# Editing a nanobody against a Spo0A C-terminal domain protein

The target was a bacterial protein annotated as sporulation initiation factor Spo0A C-terminal domain-containing protein.

Target sequence: MSERTAKDAIKKIAKREGKSESEIRQEMEKAIMIGFLNKGTRNMWDNLFGVGKLPSPEEFITVLSMNVGKKKKWDKKAYF

Starting nanobody, numbered sequentially along the chain: QVQLVESGGGLVQPGGSLRLSCVASGFTFSSSSTRQMGWFRQAPGKEREGLSLISSGDGGITSYSDSVKGRFTISRDNAKNTVYLQMNSLKPEDTAVYYCVANRSVGGKSKLYWGQGTQVTVSS

The two are predicted to dock like this:
């Protein structure tokens, strides 16, 4: 999924949730920061996004959409 | 040229407090290209550990690692281009070099900038 397609997905999520794009981006920003700081997800985070990388919301949704089949393992480990 | 300069480290007894400061130059904290700033630390023989982040956007969203949540508070002063880390209830295991970081967008790509570090030693 390209970053342009990821931006379109953010617009669609905002419309579906009845929220602004800004609200959706803030929610994604918080999730990104939590995932980056969590020791239990550090290795998985580095494998998904790169060592020492804090992705943009667009990069985040792009990588997650590419790993849909692996989402079950991610969700089980995150449990939040 | 981007620079991050930490200060406020030192020797403190267990249970004590310190306030770290990080002054940024070469960019502004409130700039649209600055996504977050925050703090990492590295104790001798250990990997760098992320501690806290604060977003530059509206609301100043903060996040903390479990190891410091409730004891450390991140804050910012955009007018002084400065980020702070208030460290309370310090423990010997908090002994480390503390680094300020800034995550910025450069050419459409995220890049993490690091300060030189400031030593914090918690010992009786």
């Amino acid at each position: 999924m390209s970053e342009r397609t990821a931006k379109d997905a953010i617009k669609k999520i905002a419309k579906r949730e009845g929220k602004s794009e800004s609200e959706i981006r803030q929610e994604m920003e918080k999730a990104i920061m939590i995932g980056f700081l969590n020791k239990g997800t550090r290795n998985m985070w580095d494998n998904l996004f790169g060592v020492g990388k804090l992705p943009s919301p667009e990069e985040f949704i792009t990588v997650l959409s590419m790993n849909v089949g692996k989402k079950k393992k991610w969700d089980k480990k995150a449990y939040f | 040229q981007v620079q991050l300069v930490e200060s406020g480290g030192g020797l403190v007894q267990p249970g004590g407090s310190l306030r770290l400061s990080c002054v940024a130059s070469g960019f502004t904290f409130s700039s649209s290209s600055t996504r977050q700033m925050g703090w990492f630390r590295q104790a001798p023989g250990k990997e760098r550990e992320g501690l806290s982040l604060i977003s530059s956007g509206d609301g100043g969203i903060t996040s903390y690692s479990d190891s410091v949540k409730g004891r450390f508070t991140i804050s910012r002063d955009n007018a002084k281009n400065t980020v702070y880390l208030q460290m309370n209830s310090l423990k010997p295991e908090d002994t480390a070099v503390y680094y300020c970081v800034a995550n910025r967008s450069v050419g459409g790509k995220s890049k993490l900038y690091w300060g030189q570090g400031t030593q914090v030693t918690v010992s009786s």

All structures and binding effects described here were predicted by computer, and none was measured in a laboratory.

## Around the target's Glu29, Met33 and Leu54

The first step combined Arg35Lys in the binder's CDR1 loop with Leu112Tyr in CDR3, and the pair made predicted binding worse. Arg35 had rested against the target's Ser56, while Leu112 had only grazed its Gly52. The variant could not be placed reliably on the target, so there were no new contacts to interpret, and this step alone could not separate the two edits.

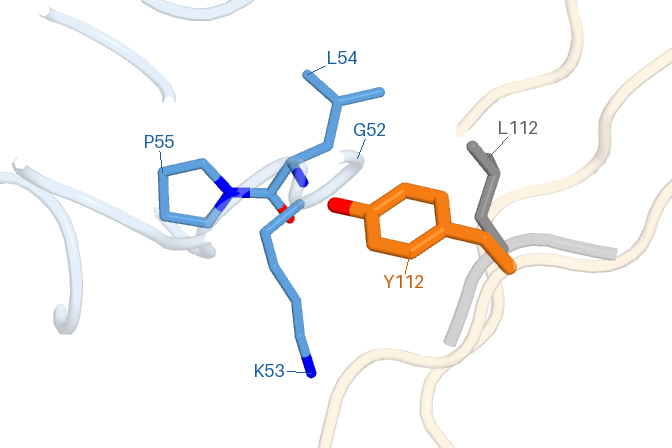
Leu112Tyr, with the variant overlaid on the earlier pose, showing the old side chain in gray, the new one in orange and target residues Gly52, Lys53, Leu54 and Pro55 in blue. Dashes in these pictures mark polar contacts in a single prediction; the text goes by what most predictions agree on, which may be fewer bonds.

In the Ser55Tyr variant, predicted recognition of the target was about the same. The small CDR2 serine had brushed the target's Met33, whereas the tyrosine lay against its Glu29. The larger side chain found a contact without bringing a clear benefit, and it was not kept.

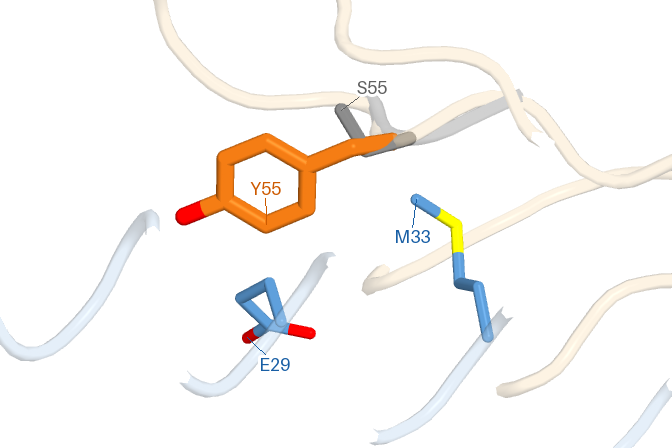
Ser55Tyr beside target residues Glu29 and Met33.

Compared with the best design so far, still the starting sequence, the Leu53Gly variant was predicted to bind more weakly. This CDR2 leucine had nestled against the target's Met33, Leu37 and Leu54, and without it no dependable bound arrangement emerged. Glycine has no side chain to cover such a hydrophobic patch and also loosens the backbone, either of which could explain the loss.

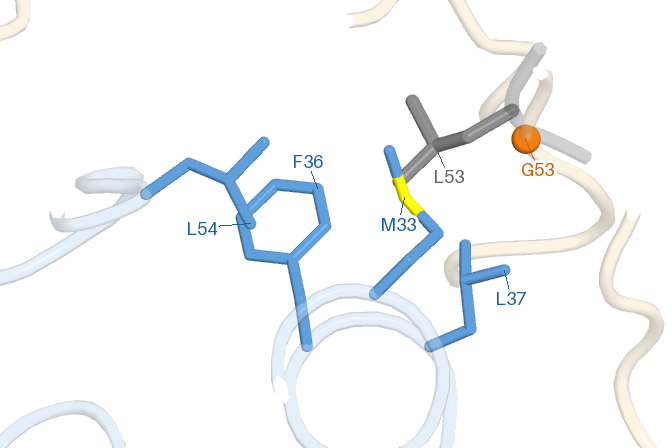
Leu53Gly with target residues Met33, Phe36, Leu37 and Leu54.

With Arg35Asn in place, computed binding stayed roughly level. Asparagine gave up the arginine's contact with the target's Ser56 and just reached its Glu29. Elsewhere, the binder's Ser55 gained a hydrogen bond to that glutamate, its Gln36 moved from target Met33 to target Leu54, and its Glu49 lost a salt bridge to target Lys39. The gains and losses may have cancelled out, and Arg35 stayed.

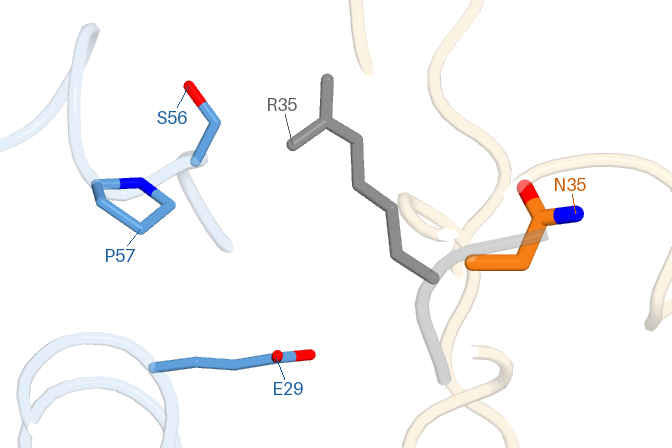
Arg35Asn with target residues Glu29, Ser56 and Pro57.

## CDR3 and the target loop from Leu54 to Ser56

Pairing Ser55Tyr with Asn103Arg made little difference to predicted binding. In CDR3, Asn103 had leaned on the target's Leu54 and hydrogen-bonded to its backbone. Arginine kept both interactions, adding a bond to the backbone of target Pro55 and contact with Ser56 beside it. Tyr55, in place of a serine that hardly met the target, spread across its Gln26, Glu29, Lys30 and Met33.

The binder also shifted. Its Arg35 moved from target Ser56 to Glu29, its Gln36 left target Met33 and bonded to the Glu29 backbone, and its Glu47 met target Val51, while the salt bridge to target Lys39 broke. The interface was rearranged for no net gain, and neither edit was carried forward.

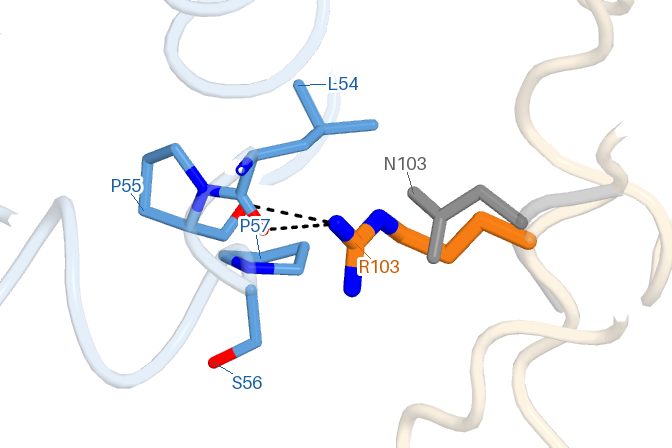
Asn103Arg, with the old binder overlaid on the new pose, beside target residues Leu54, Pro55, Ser56 and Pro57.

In the variant carrying Arg35Leu and Ser110Phe, modelled recognition was poorer. Arg35 had lain against the target's Ser56, and Ser110 in CDR3 had skimmed its Leu54, Ser56 and Glu59. Two hydrophobic side chains may have suited this partly polar surface badly, but with no trustworthy pose and two simultaneous edits, the cause remained open.

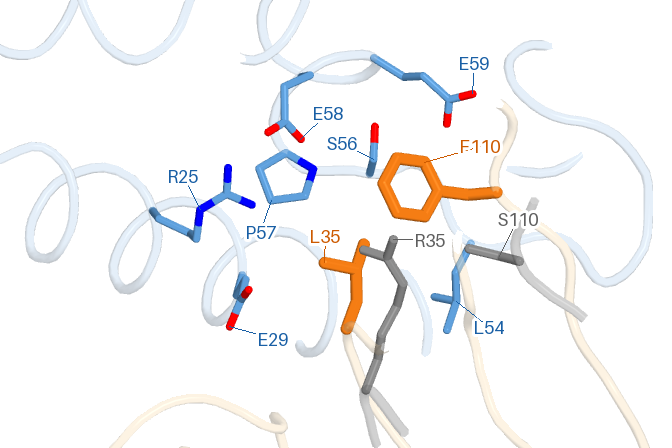
Ser110Phe and Arg35Leu among target residues including Glu29, Leu54, Ser56 and Glu59.

Against the best design so far, the Asn103Lys variant was expected to bind more weakly. Asparagine had held the target's Leu54 through packing and a bond to its backbone, whereas the lysine variant had no reliable placement. Length or positive charge alone seemed an unlikely cause, since arginine had been tolerated alongside Ser55Tyr. Perhaps the flat hydrogen-bonding groups of asparagine and arginine suited this backbone better than lysine's amine.

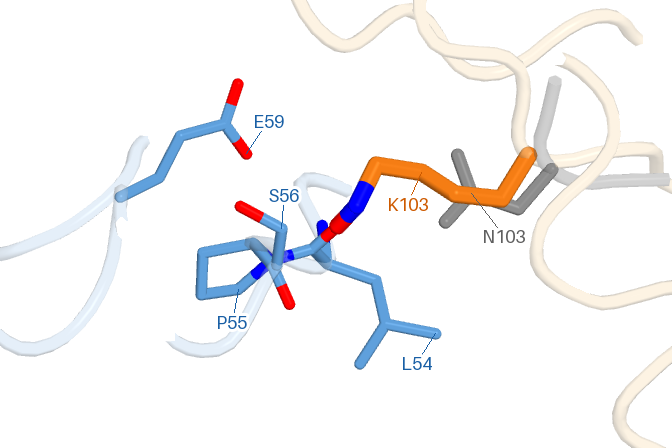
Asn103Lys with target residues Leu54, Pro55, Ser56 and Glu59.

## Along the target helix from Gln26 to Ile34

With Asp58Gly and Ile61Val together in CDR2, predicted binding held about steady. Position 58 remained at the fringe of the target's Gln26, and valine met the same target residues as isoleucine had: Gln26, Lys30 and Met33. The unchanged contacts fitted the unchanged outcome, and both edits were set aside.

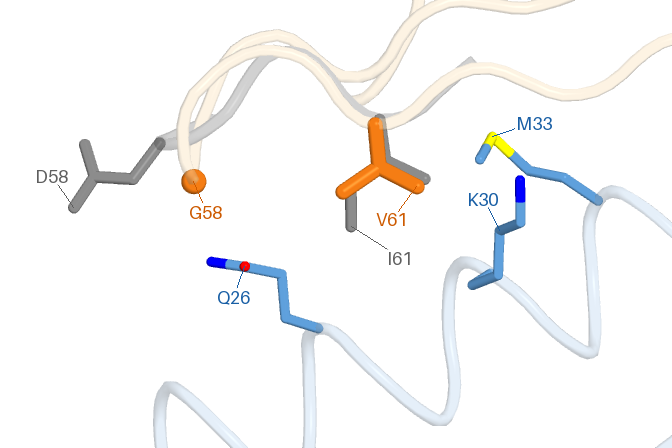
Ile61Val and Asp58Gly beside target residues Gln26, Lys30 and Met33.

Asp58Ser made the nanobody a better predicted binder, and this variant became the best design so far. Serine, like aspartate, only grazed the target's Gln26, although the binder's Gln36 picked up contact with target Leu54. The local contacts did not explain the gain. Nor was charge removal clearly enough, because glycine had also removed the charge, alongside Ile61Val, without helping.

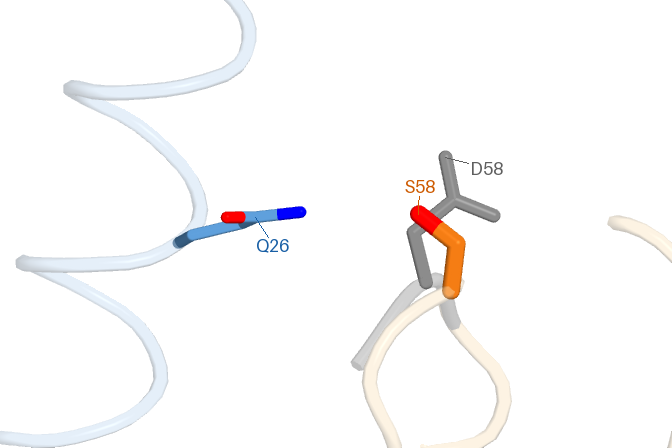
Asp58Ser next to target residue Gln26.

When Gln36Glu and Leu112Met were added to that design, computed recognition was essentially unchanged. Gln36 in CDR1 had hydrogen-bonded to the target's Glu29 and touched its Met33 and Leu54. Glutamate kept only the Leu54 contact and put a negative charge near Glu29. Meanwhile, Met112 settled against the target's Phe36 and Leu54, where leucine had merely brushed Gly52. Better hydrophobic packing may have offset the repulsion, but neither edit was tested alone or kept.

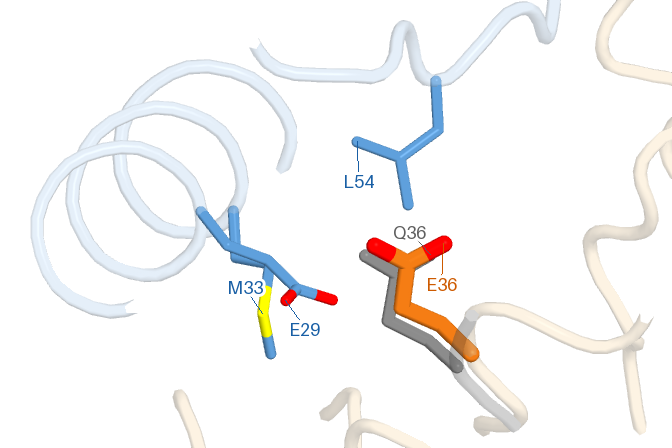
Gln36Glu with target residues Glu29, Met33 and Leu54.

Set beside the best design so far, a variant with Arg35Lys alone had weaker predicted binding. Arginine had contacted the target's Ser56, and the lysine variant gave no dependable pose, echoing the first step. Keeping the positive charge was evidently not enough, while neutral asparagine had been tolerated earlier. Side-chain shape or hydrogen-bonding geometry may therefore have mattered more.

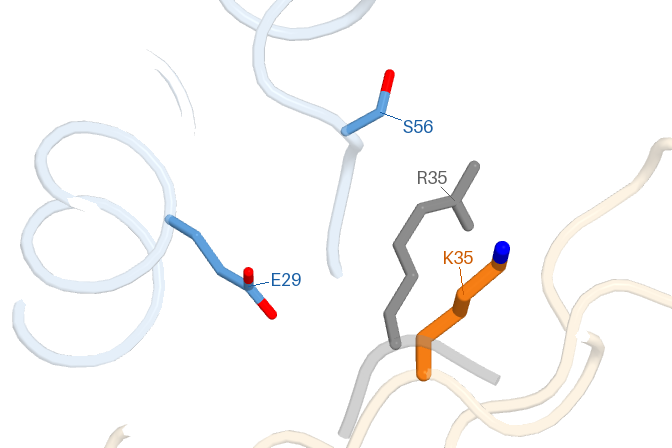
Arg35Lys with target residues Glu29 and Ser56.

With Ile61Phe in place, predicted binding rose, and the edit was carried forward with Asp58Ser. In the preceding design, isoleucine had sat against the target's Gln26 and Lys30, whereas phenylalanine covered Lys30, Met33 and Ile34. The binder's Ser55 also closed in on Met33, and its framework residue Ser63 bonded to that methionine's backbone. The broad aromatic ring probably reached the hydrophobic part of the helix more fully than isoleucine or valine could.

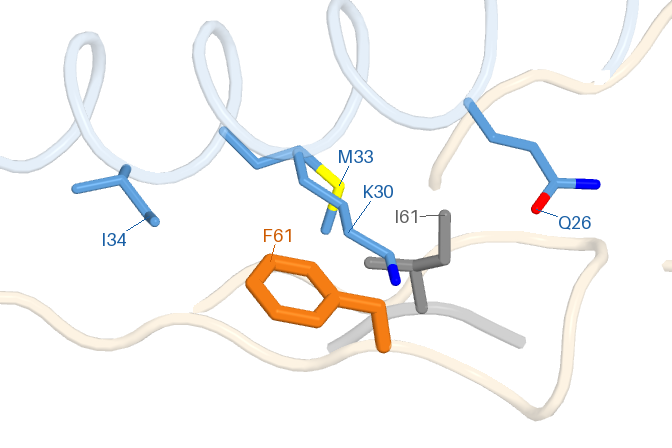
Ile61Phe with target residues Gln26, Lys30, Met33 and Ile34.

## The rim and centre of the interface

Gly57Ser in CDR2 and Ser105Leu in CDR3 together improved predicted binding, and both joined the best design so far. Neither position had made steady contact before. Now Ser57 rested on the target's Gln26, and Leu105 lightly touched its Ser56.

More changed further away. The binder's Arg35 left target Ser56 for a salt bridge with Glu29, which lost its hydrogen bond from the binder's Gln36. The binder's Ser110 gained a hydrogen bond through its own backbone to target Lys53, and another to the backbone of target Leu54. The benefit may have come from this resettling of the loops, though it could not be assigned to either edit.

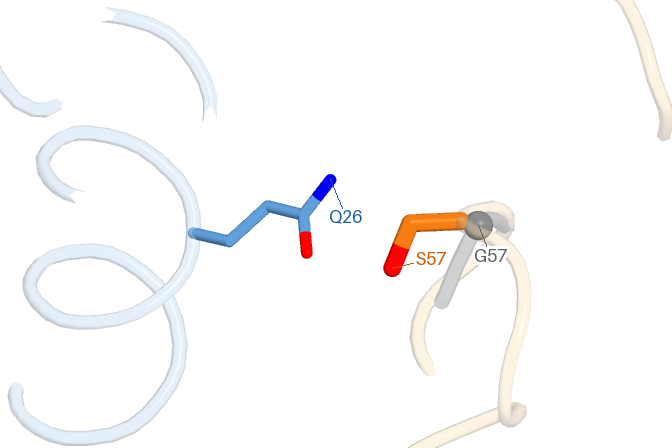
Gly57Ser next to target residue Gln26.

In the Gln36Met variant, predicted recognition was far poorer. Methionine touched the target's Met33 and Leu54 just as glutamine had, but its surroundings changed. The binder's Leu53 lost contact with target Leu54, its Asn103 lost the bond to that residue's backbone, and its Ser110 lost the backbone bond to target Lys53. New bonds from Arg35 to the target backbone at Leu54 and Pro55 apparently did not compensate. Since glutamate had been tolerated alongside Leu112Met, a polar tip at position 36 may have helped keep the neighbouring contacts aligned.

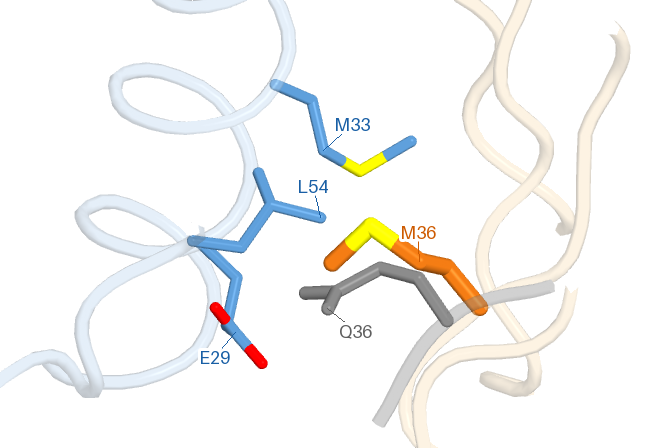
Gln36Met with target residues Glu29, Met33 and Leu54.

Relative to the best design so far, the Ile54Trp variant was predicted to bind much more weakly. Both side chains at this CDR2 position scarcely reached the target's Met33. However, the binder's Ser63 lost its packing against target Met33 and Ile34, along with its bond to the Met33 backbone. The bulky tryptophan may have displaced its neighbours, at a cost that outweighed new contacts from binder Leu53 to target Phe36 and from binder Ser58 to target Gln26.

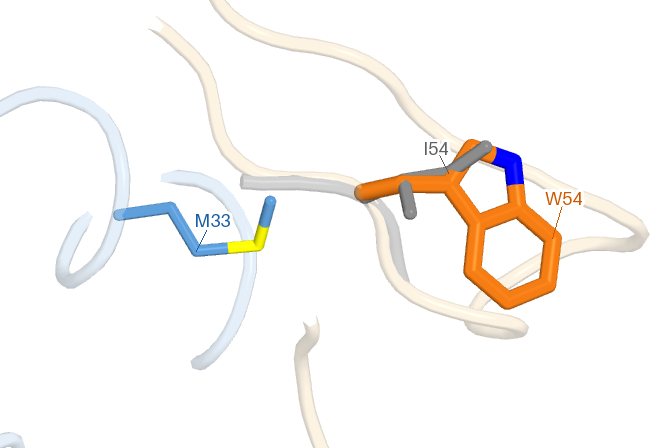
Ile54Trp next to target residue Met33.

With Arg35Tyr and Phe61Ile in place, computed binding fell sharply. Tyrosine lay against the target's Ser56 and gave up the salt bridge to its Glu29. Isoleucine met the target's Gln26, Lys30 and Met33 but did not reach Ile34. The binder's Ser55 also came away from Met33, and its Ser63 lost both the bond to that residue's backbone and contact with Ile34. Undoing the earlier gain at position 61 probably contributed, although the share due to each edit was unknown.

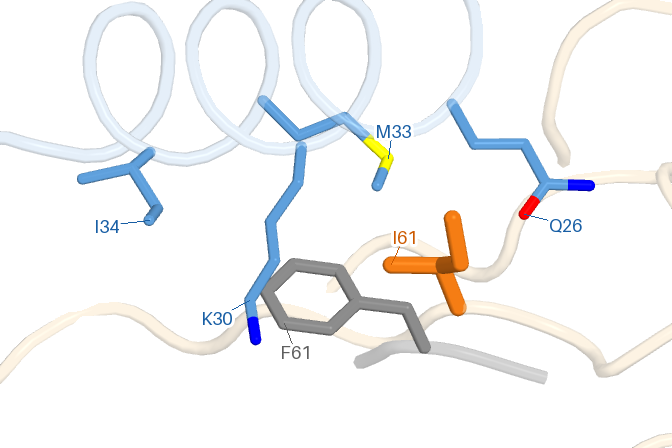
Phe61Ile with target residues Gln26, Lys30, Met33 and Ile34.

## The whole interface

The best design overall carried Gly57Ser, Asp58Ser, Ile61Phe and Ser105Leu. Its predicted binding was far better than that of the starting nanobody, and its interface was modelled with confidence.

Its sequence: QVQLVESGGGLVQPGGSLRLSCVASGFTFSSSSTRQMGWFRQAPGKEREGLSLISSSSGGFTSYSDSVKGRFTISRDNAKNTVYLQMNSLKPEDTAVYYCVANRLVGGKSKLYWGQGTQVTVSS

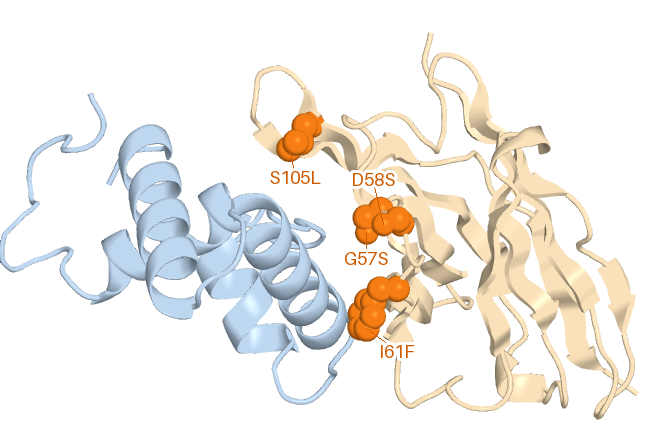
The whole final complex, with the target in pale blue, the binder in pale orange and the side chains that differ from the start as orange spheres.

The predictions favored a binder that covered the target's hydrophobic Met33, Ile34, Leu37 and Leu54, using leucine at position 53 and phenylalanine at 61. The binder's Ser55 and Ser63 supported them at Met33, and its framework Phe40 met the target's Phe36.

Around that patch, they favored well-placed polar side chains. The binder's Arg35 and Glu49 formed salt bridges with the target's Glu29 and Lys39, respectively, and its Gln36 lay against target Met33 and Leu54. Its Asn103 and Ser110 bonded to the target backbone at Leu54, with Ser110 also reaching target Lys53 and Glu59. At the rim, serine was preferred at 58, and Ser57 and Leu105 helped as a pair.

The predictions argued against glycine at binder position 53, tryptophan at 54, methionine at 36, and lysine at 35 or 103. Extra contacts alone did not ensure better predicted binding, and the largest losses all came with broken contacts beyond the edited residues.